The target is a CdiI immunity protein domain-containing protein from Nonomuraea.

Target sequence: MGAIGSMSDRDLQTIKECLHAAVDGPFFPDWEFQTLMGFSREEVSAIAQAWPHTDDPGEQDDAVNNVLNMLLGYPHGQWSSWPEYSSATPQDIARLLARWRGDDGFDSTPEGTFDRLR

Starting minibinder: MTIKELVKERISESDSDDEVVEVVREAYEKNKDSVDQEELNELMRFLNKRLHGRSIWRVVLILR

Computed backbone of the complex, before any changes:
């Protein structure tokens, strides 16, 4: 089973919030979205709307990884808007991403994850 | 051959993130006049998985 099987209901809700934030929020400009994610905004929107269901688990895995990664690592300068989309902190997102990747126990803090994203 | 395939051919599982990023730089510089957005999407999906999201911002800067 992939990473989704190890996720709590709260984790699944947080991922849903991150996917919708990426699609609808001010974090990723249209001109760079596809380069950042490897998916169009429309493709991520479809994944977000179907979440947690998917016909393509590999695609879903990549989209979740990339969205969480770019929320943390892309210098969007929009963290002040983040509470409109989720109550999860950047630290919560970093820990969630580590669990998604299977990096449990190692580099689970925001500082460690952030350094690895650089 | 796509840019993803060129990069994948030149790296191994043991290469460091820095080595992977340098392979990407070289492949992109050599092919940038012919690479389209779909090829870049495929490359970025591969790199996000190969690097586990690490160093992706460095790659984005190369592609700008």
């Amino acid at each position: 089973m992939g990473a989704i099987g190890s996720m709590s209901d709260r984790d699944l809700q947080t991922i849903k919030e991150c996917l919708h934030a990426a699609v609808d929020g001010p974090f990723f400009p249209d001109w760079e979205f596809q380069t950042l994610m490897g998916f169009s905004r429309e493709e991520v929107s479809a994944i977000a709307q179907a979440w947690p269901h998917t016909d393509d688990p590999g695609e879903q895995d990549d989209a979740v990884n990339n969205v969480l990664n770019m929320l943390l690592g892309y210098p969007h300068g929009q963290w002040s808007s983040w509470p409109e989309y989720s109550s999860a902190t950047p630290q919560d997102i970093a820990r969630l991403l580590a669990r998604w990747r299977g990096d449990d126990g190692f580099d689970s803090t925001p500082e460690g994850t952030f350094d690895r994203l650089r | 051959m796509t840019i993803k395939e060129l990069v994948k051919e030149r790296i191994s599982e043991s290469d460091s993130d820095d080595e992977v990023v340098e392979v990407v730089r070289e492949a992109y510089e050599k092919n940038k006049d012919s690479v389209d957005q779909e090829e870049l999407n495929e490359l970025m999906r591969f790199l996000n998985k190969r690097l586990h999201g690490r160093s992706i911002w460095r790659v984005v800067l190369i592609l700008r």

All structures and binding effects here come from computation, not measurement.

Is replacing the binder's Arg45 with Phe an upgrade or a downgrade?

Neither; it is predicted to be a sideways move. In helix 3, Arg45 lies against target Gly38 and Phe39, hydrogen bonds to the Gly38 backbone and forms a salt bridge with target Glu43. Phe keeps only the packing, but the binder shifts and its Asn48 gains hydrogen bonds that may compensate. The starting design remains the incumbent, the best so far and the basis for each mutant.

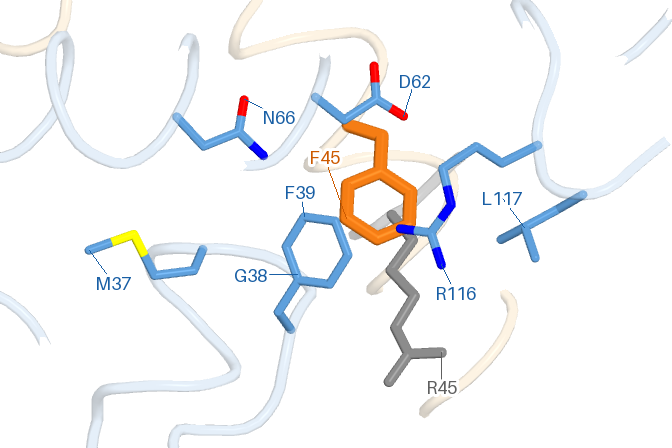
Arg45 to Phe, with the old side chain gray, the new one orange and target residues, including Gly38 and Phe39, blue. These views use one predicted model apiece and draw its polar contacts as dashes; only those that persist from model to model count as bonds in the text.

How would Arg45 to Met with Leu63 to Asn change the binder's engagement with the target?

Predicted engagement stays about level. Met45 preserves the packing on target Gly38 and Phe39 without arginine's polar bonds, while Asn63 in helix 4 only grazes target Thr35, where leucine rested. New hydrogen bonds from binder Asn48 may again offset the losses.

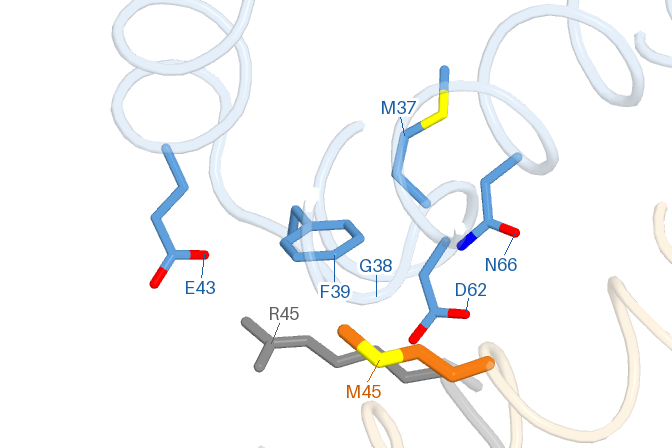
Arg45 to Met beside target Gly38, Phe39 and Glu43.

What would Arg54 to Leu with Leu63 to Glu do to the interaction?

The prediction is little change. Leu54 in helix 4 removes a positive charge close to target Arg116, but also gives up the packing against it. Glu63 makes scant contact with target Thr35. Relief from repulsion may balance the lost packing.

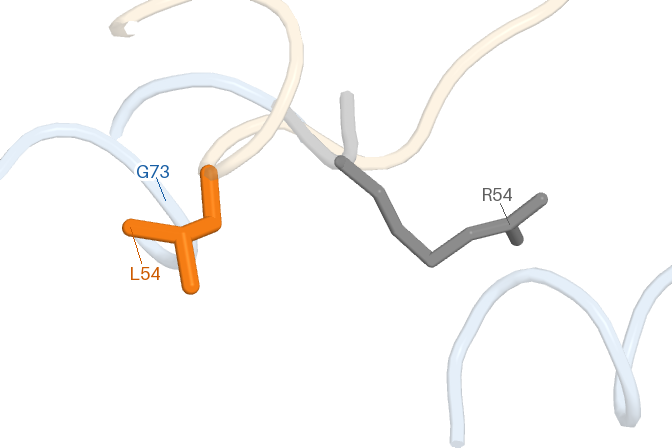
Arg54 to Leu near target Gly73, with the old binder laid onto the new pose.

Would you keep the Gly53 to Leu mutant or drop it?

Either would do, since computed binding hardly moves, and the incumbent stays. At the start of helix 4, the glycine backbone hydrogen bonds to target Asn69. Leucine packs against that residue instead, apparently an even trade.

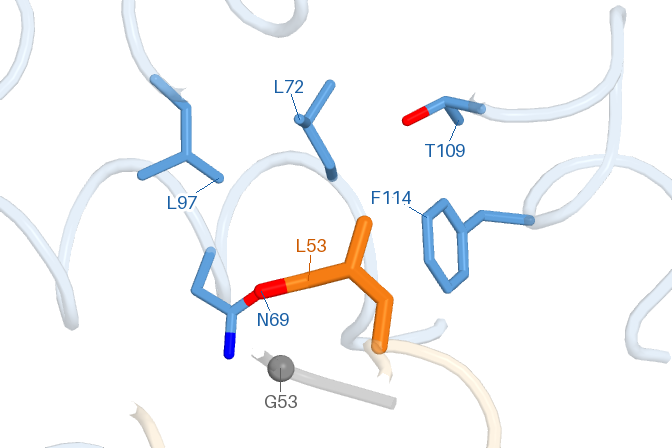
Gly53 to Leu near target Asn69 and Leu72, with the old binder superposed on the new pose.

Does Arg64 to Glu leave binding increased, decreased or unchanged?

Decreased, by prediction. The binder's terminal arginine forms a salt bridge with target Glu32, so glutamate may introduce repulsion there. The mutant cannot be placed reliably on the target, which leaves its contacts unknown.

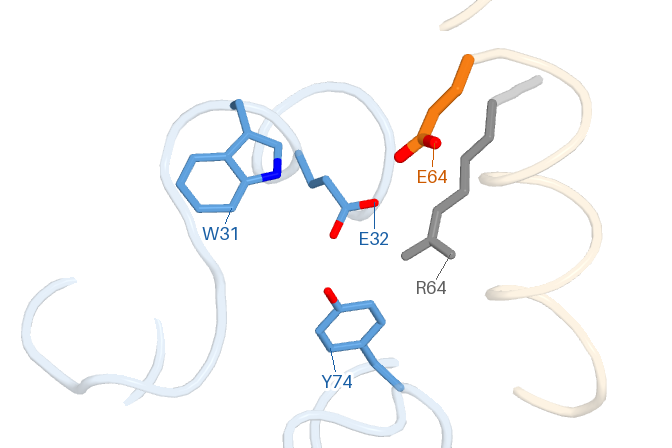
Arg64 to Glu with target Trp31, Glu32 and Tyr74.

Is Arg45 to Ala an upgrade or a downgrade for binding?

A large predicted downgrade, with no dependable model of the complex. Phe and Met were tolerated without arginine's polar bonds, but both still covered target Gly38 and Phe39. Alanine is probably too short to do so.

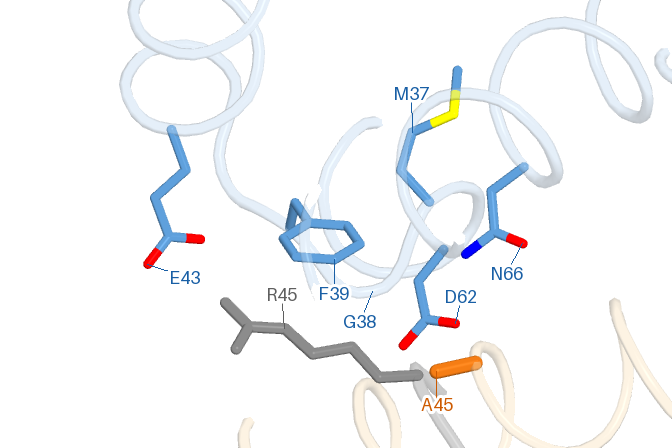
Arg45 to Ala with target Gly38, Phe39 and Glu43.

How does engagement respond to Gln37 to Thr with Arg58 to Asp?

It is essentially unchanged in the model. Thr37 in helix 3 keeps only a trace of glutamine's contact with target Gln34, and Asp58 in helix 4 loses arginine's contact with target Arg118. Binder Asn41 takes up packing on Gln34, and neither original contact seems essential.

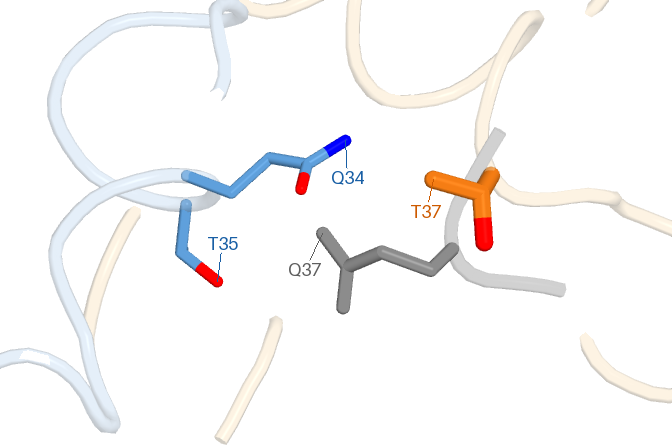
Gln37 to Thr beside target Gln34 and Thr35.

Would Arg64 to Val alter the interaction?

Probably not, according to the prediction. Valine loses the salt bridge to target Glu32 and finds no lasting partner, while the binder shifts and gains contacts through its Asn41 and Asn48. The bridge thus looks dispensable, suggesting that glutamate's problem here was its negative charge.

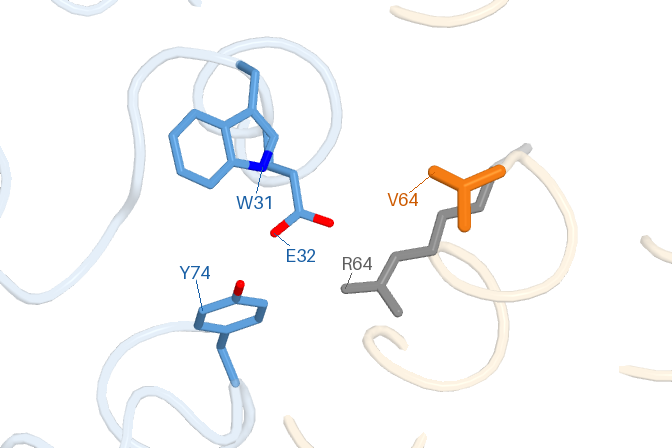
Arg64 to Val with target Trp31, Glu32 and Tyr74.

Is Gly53 to Asn with Val60 to Met worth keeping?

Predicted binding is similar either way, so the pair is left behind. Asn53 exchanges the backbone hydrogen bond to target Asn69 for packing on target Gly73. In helix 4, Met60 preserves valine's contacts with target Thr35 and Leu36 and also reaches Glu32, so a longer nonpolar side chain appears to fit.

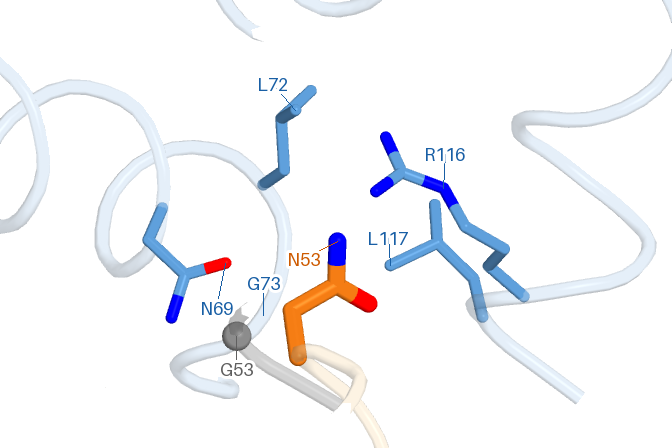
Gly53 to Asn near target Asn69 and Gly73, with the old binder overlaid on the new pose.

Does binding rise, fall or hold with Asn41 to His and Arg54 to Asn?

It is computed to hold. His41 in helix 3 still touches target Gly38 and adds packing and a hydrogen bond with target Gln34, while Asn54 loses contact with target Arg116. In the shifted complex, binder Arg45 gains a salt bridge to target Asp62 but loses its hydrogen bond to Gly38. These changes may cancel.

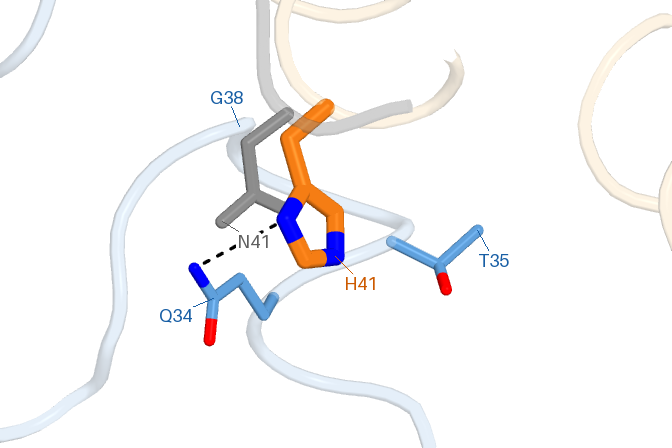
Asn41 to His beside target Gln34, Thr35 and Gly38.

Is Val60 to Lys a step up or a step down?

A step down in predicted binding, and no trustworthy bound arrangement emerges. Valine sits against target Thr35 and Leu36. Since the long but uncharged methionine was tolerated, the likely cost is putting a charge on this partly nonpolar patch.

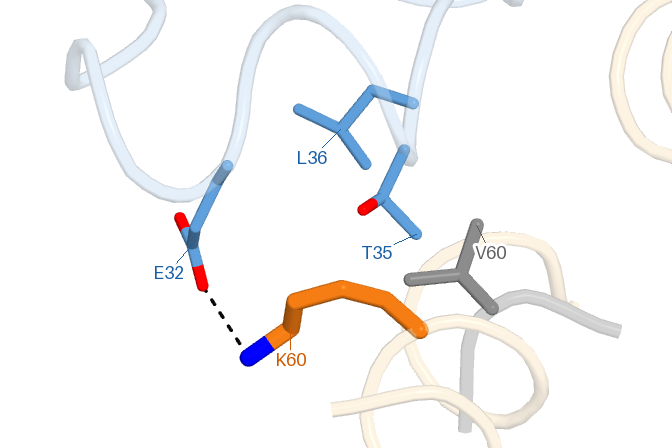
Val60 to Lys with target Glu32, Thr35 and Leu36.

How would Asp17 to Gln change the binder's engagement?

It greatly strengthens predicted engagement, and this mutant becomes the incumbent. Asp17 in helix 2 has no stable target contact, and Gln17 merely brushes target Leu117. The binder shifts, with its Asn41 meeting target Gln34 and its Asn48 hydrogen bonding to target Leu36 and Asn65. The same contacts appeared in mutants that gained nothing, however, so they do not explain the improvement.

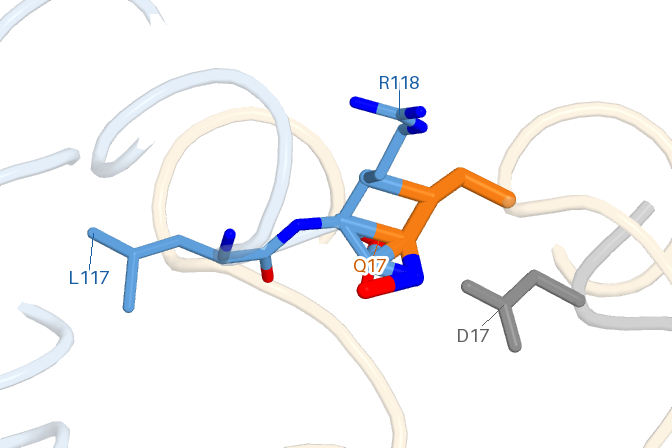
Asp17 to Gln near target Leu117 and Arg118.

What happens to the interaction when Ile56 to Val and Trp57 to Tyr are added?

It is predicted to strengthen, and both join Gln17 in the incumbent. These helix 4 residues keep their partners: target Met70 for Val56, and target Tyr74 and Pro75 for Tyr57. Smaller side chains may fit more comfortably, but the contacts show no clear cause, and neither replacement can be credited alone.

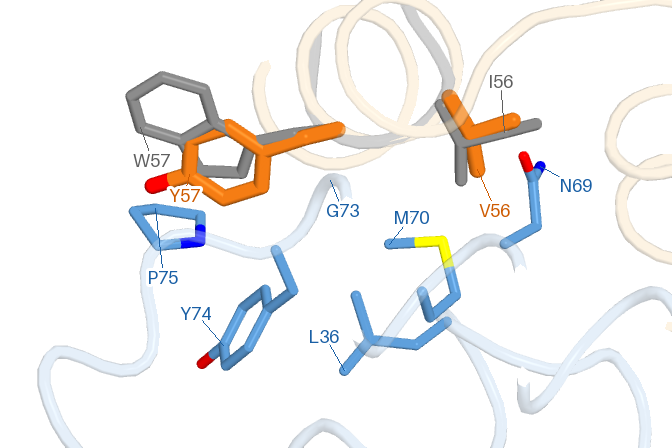
Ile56 to Val and Trp57 to Tyr with target Met70, Tyr74 and Pro75.

Would you keep Asn41 to Asp or drop it?

It makes little difference to expected binding, so the incumbent retains Asn41. Aspartate has nearly the same shape and reproduces the hydrogen bond to target Gln34, along with the packing on Gln34 and Gly38.

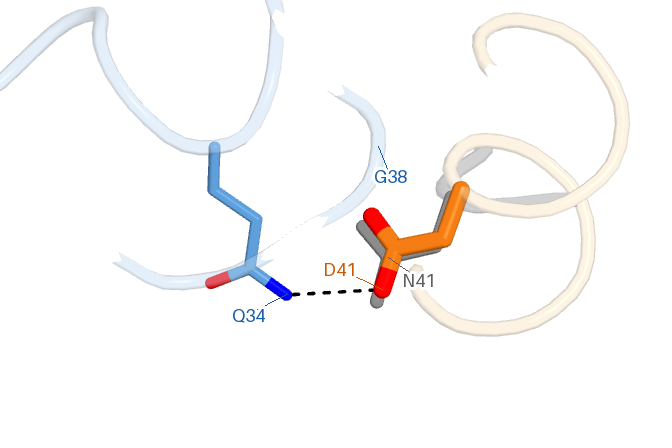
Asn41 to Asp beside target Gln34 and Gly38.

Is binding increased, decreased or unchanged by Arg45 to Met with Asn48 to His?

Decreased, in the model. Met45 loses the salt bridge to target Glu43 and the hydrogen bond to target Gly38. His48 in helix 3 keeps most of asparagine's network, but its backbone no longer bonds to target Asn69. Binder Lys49 also loses its contacts with target Asp61 and Asn65. Met45 was tolerated in an earlier design, which casts suspicion on His48 without isolating it.

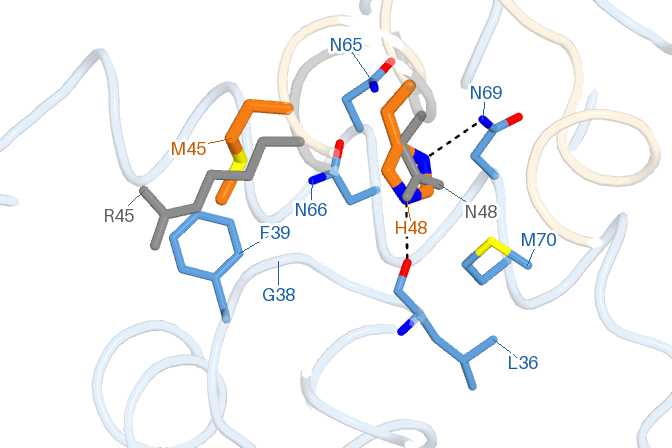
Arg45 to Met and Asn48 to His among target Gly38, Phe39, Asn65 and Asn69.

Does Met44 to Val count as an upgrade or a downgrade?

Neither, as predicted binding is about equal. Met44 in helix 3 only skims the target, whereas valine settles against target Met37 and Gly38. Binder Arg45 loses its salt bridge to target Glu43, perhaps cancelling that benefit.

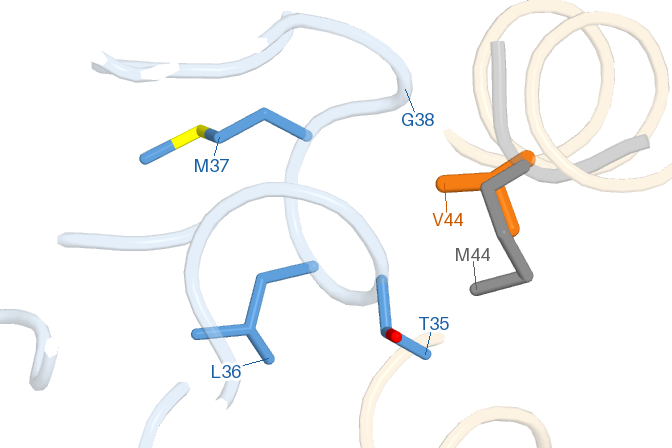
Met44 to Val beside target Met37 and Gly38.

How would Lys49 to Ser with Leu51 to Glu affect engagement?

The pair weakens modelled engagement. Lys49 in helix 3 forms salt bridges with target Asp61 and Asp62, which the short, neutral serine cannot replace. In the following loop, Glu51 retains leucine's backbone hydrogen bonds to target Asn69 and Arg101, though binder Asn48 loses its backbone bond to Asn69. The missing salt bridges are a plausible cause, but Glu51 may contribute.

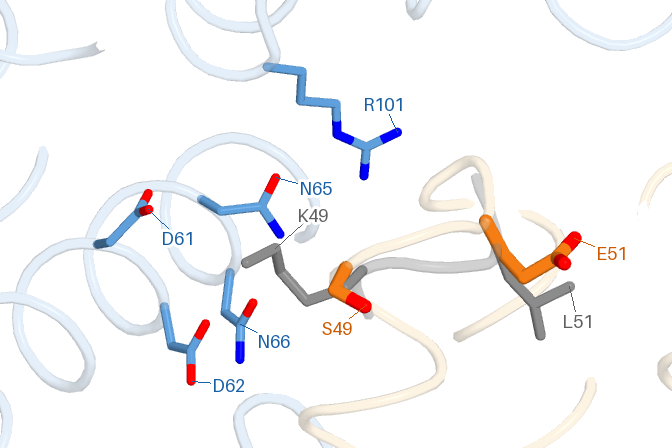
Lys49 to Ser and Leu51 to Glu with target Asp61, Asp62 and Arg101.

Would Lys8 to Arg with Gly53 to His change the interaction?

No real change is predicted, and the incumbent stands. Position 8 in helix 1 has no persistent target contact with either side chain. His53 keeps the backbone bond to target Asn69 and adds packing on target Asn69, Leu72 and Pro110. Binder Val60 meanwhile parts from target Glu32 and Thr35, which may offset the gain.

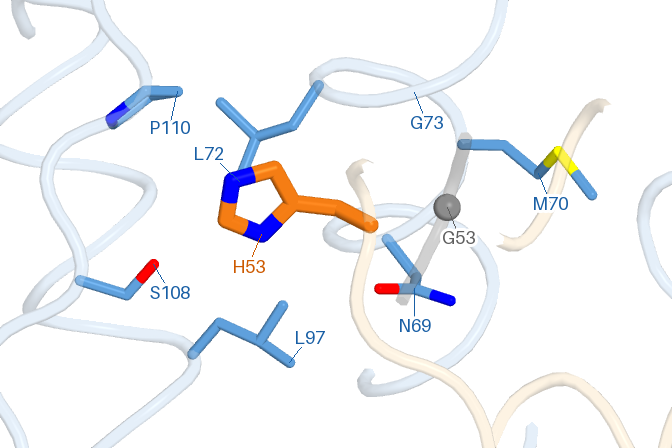
Gly53 to His among target Asn69, Leu72 and Pro110.

Which design comes out best overall?

The one carrying Asp17 to Gln, Ile56 to Val and Trp57 to Tyr. It is predicted to bind far better than the starting design, with a confidently modelled interface.

Final sequence: MTIKELVKERISESDSQDEVVEVVREAYEKNKDSVDQEELNELMRFLNKRLHGRSVYRVVLILR

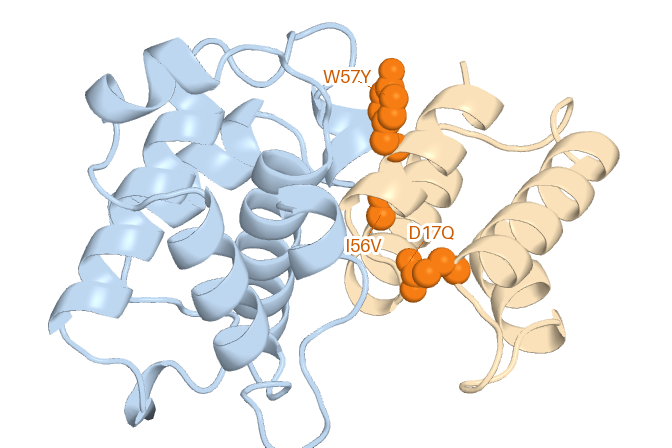
The final complex, with the target pale blue, the binder pale orange and side chains that differ from the start as orange spheres.

What does this target want from a binder?

The predictions favor an interface carried by binder helices 3 and 4 and the loop between them. On helix 3, they favor a large side chain at 45 over target Gly38 and Phe39, Asn48 hydrogen bonding to target Leu36, Asn65, Asn69 and Arg101, and a positive Lys49 facing target Asp61 and Asp62, although the evidence for 48 and 49 comes from paired replacements. Either Asn or Asp at 41 can bond to target Gln34, and the binder backbone at 51 and 53 engages target Asn69.

On helix 4, they favor Val56 and Tyr57 together against target Met70, Tyr74 and Pro75, with a nonpolar residue at 60 against target Thr35 and Leu36. Gln at binder position 17 is strongly preferred to Asp for unclear reasons, while 37, 53, 54, 58 and 63 tolerate the replacements tried. The predictions argue against Ala at 45, Lys at 60 and Glu at 64, and against pairing Met45 with His48 or Ser49 with Glu51.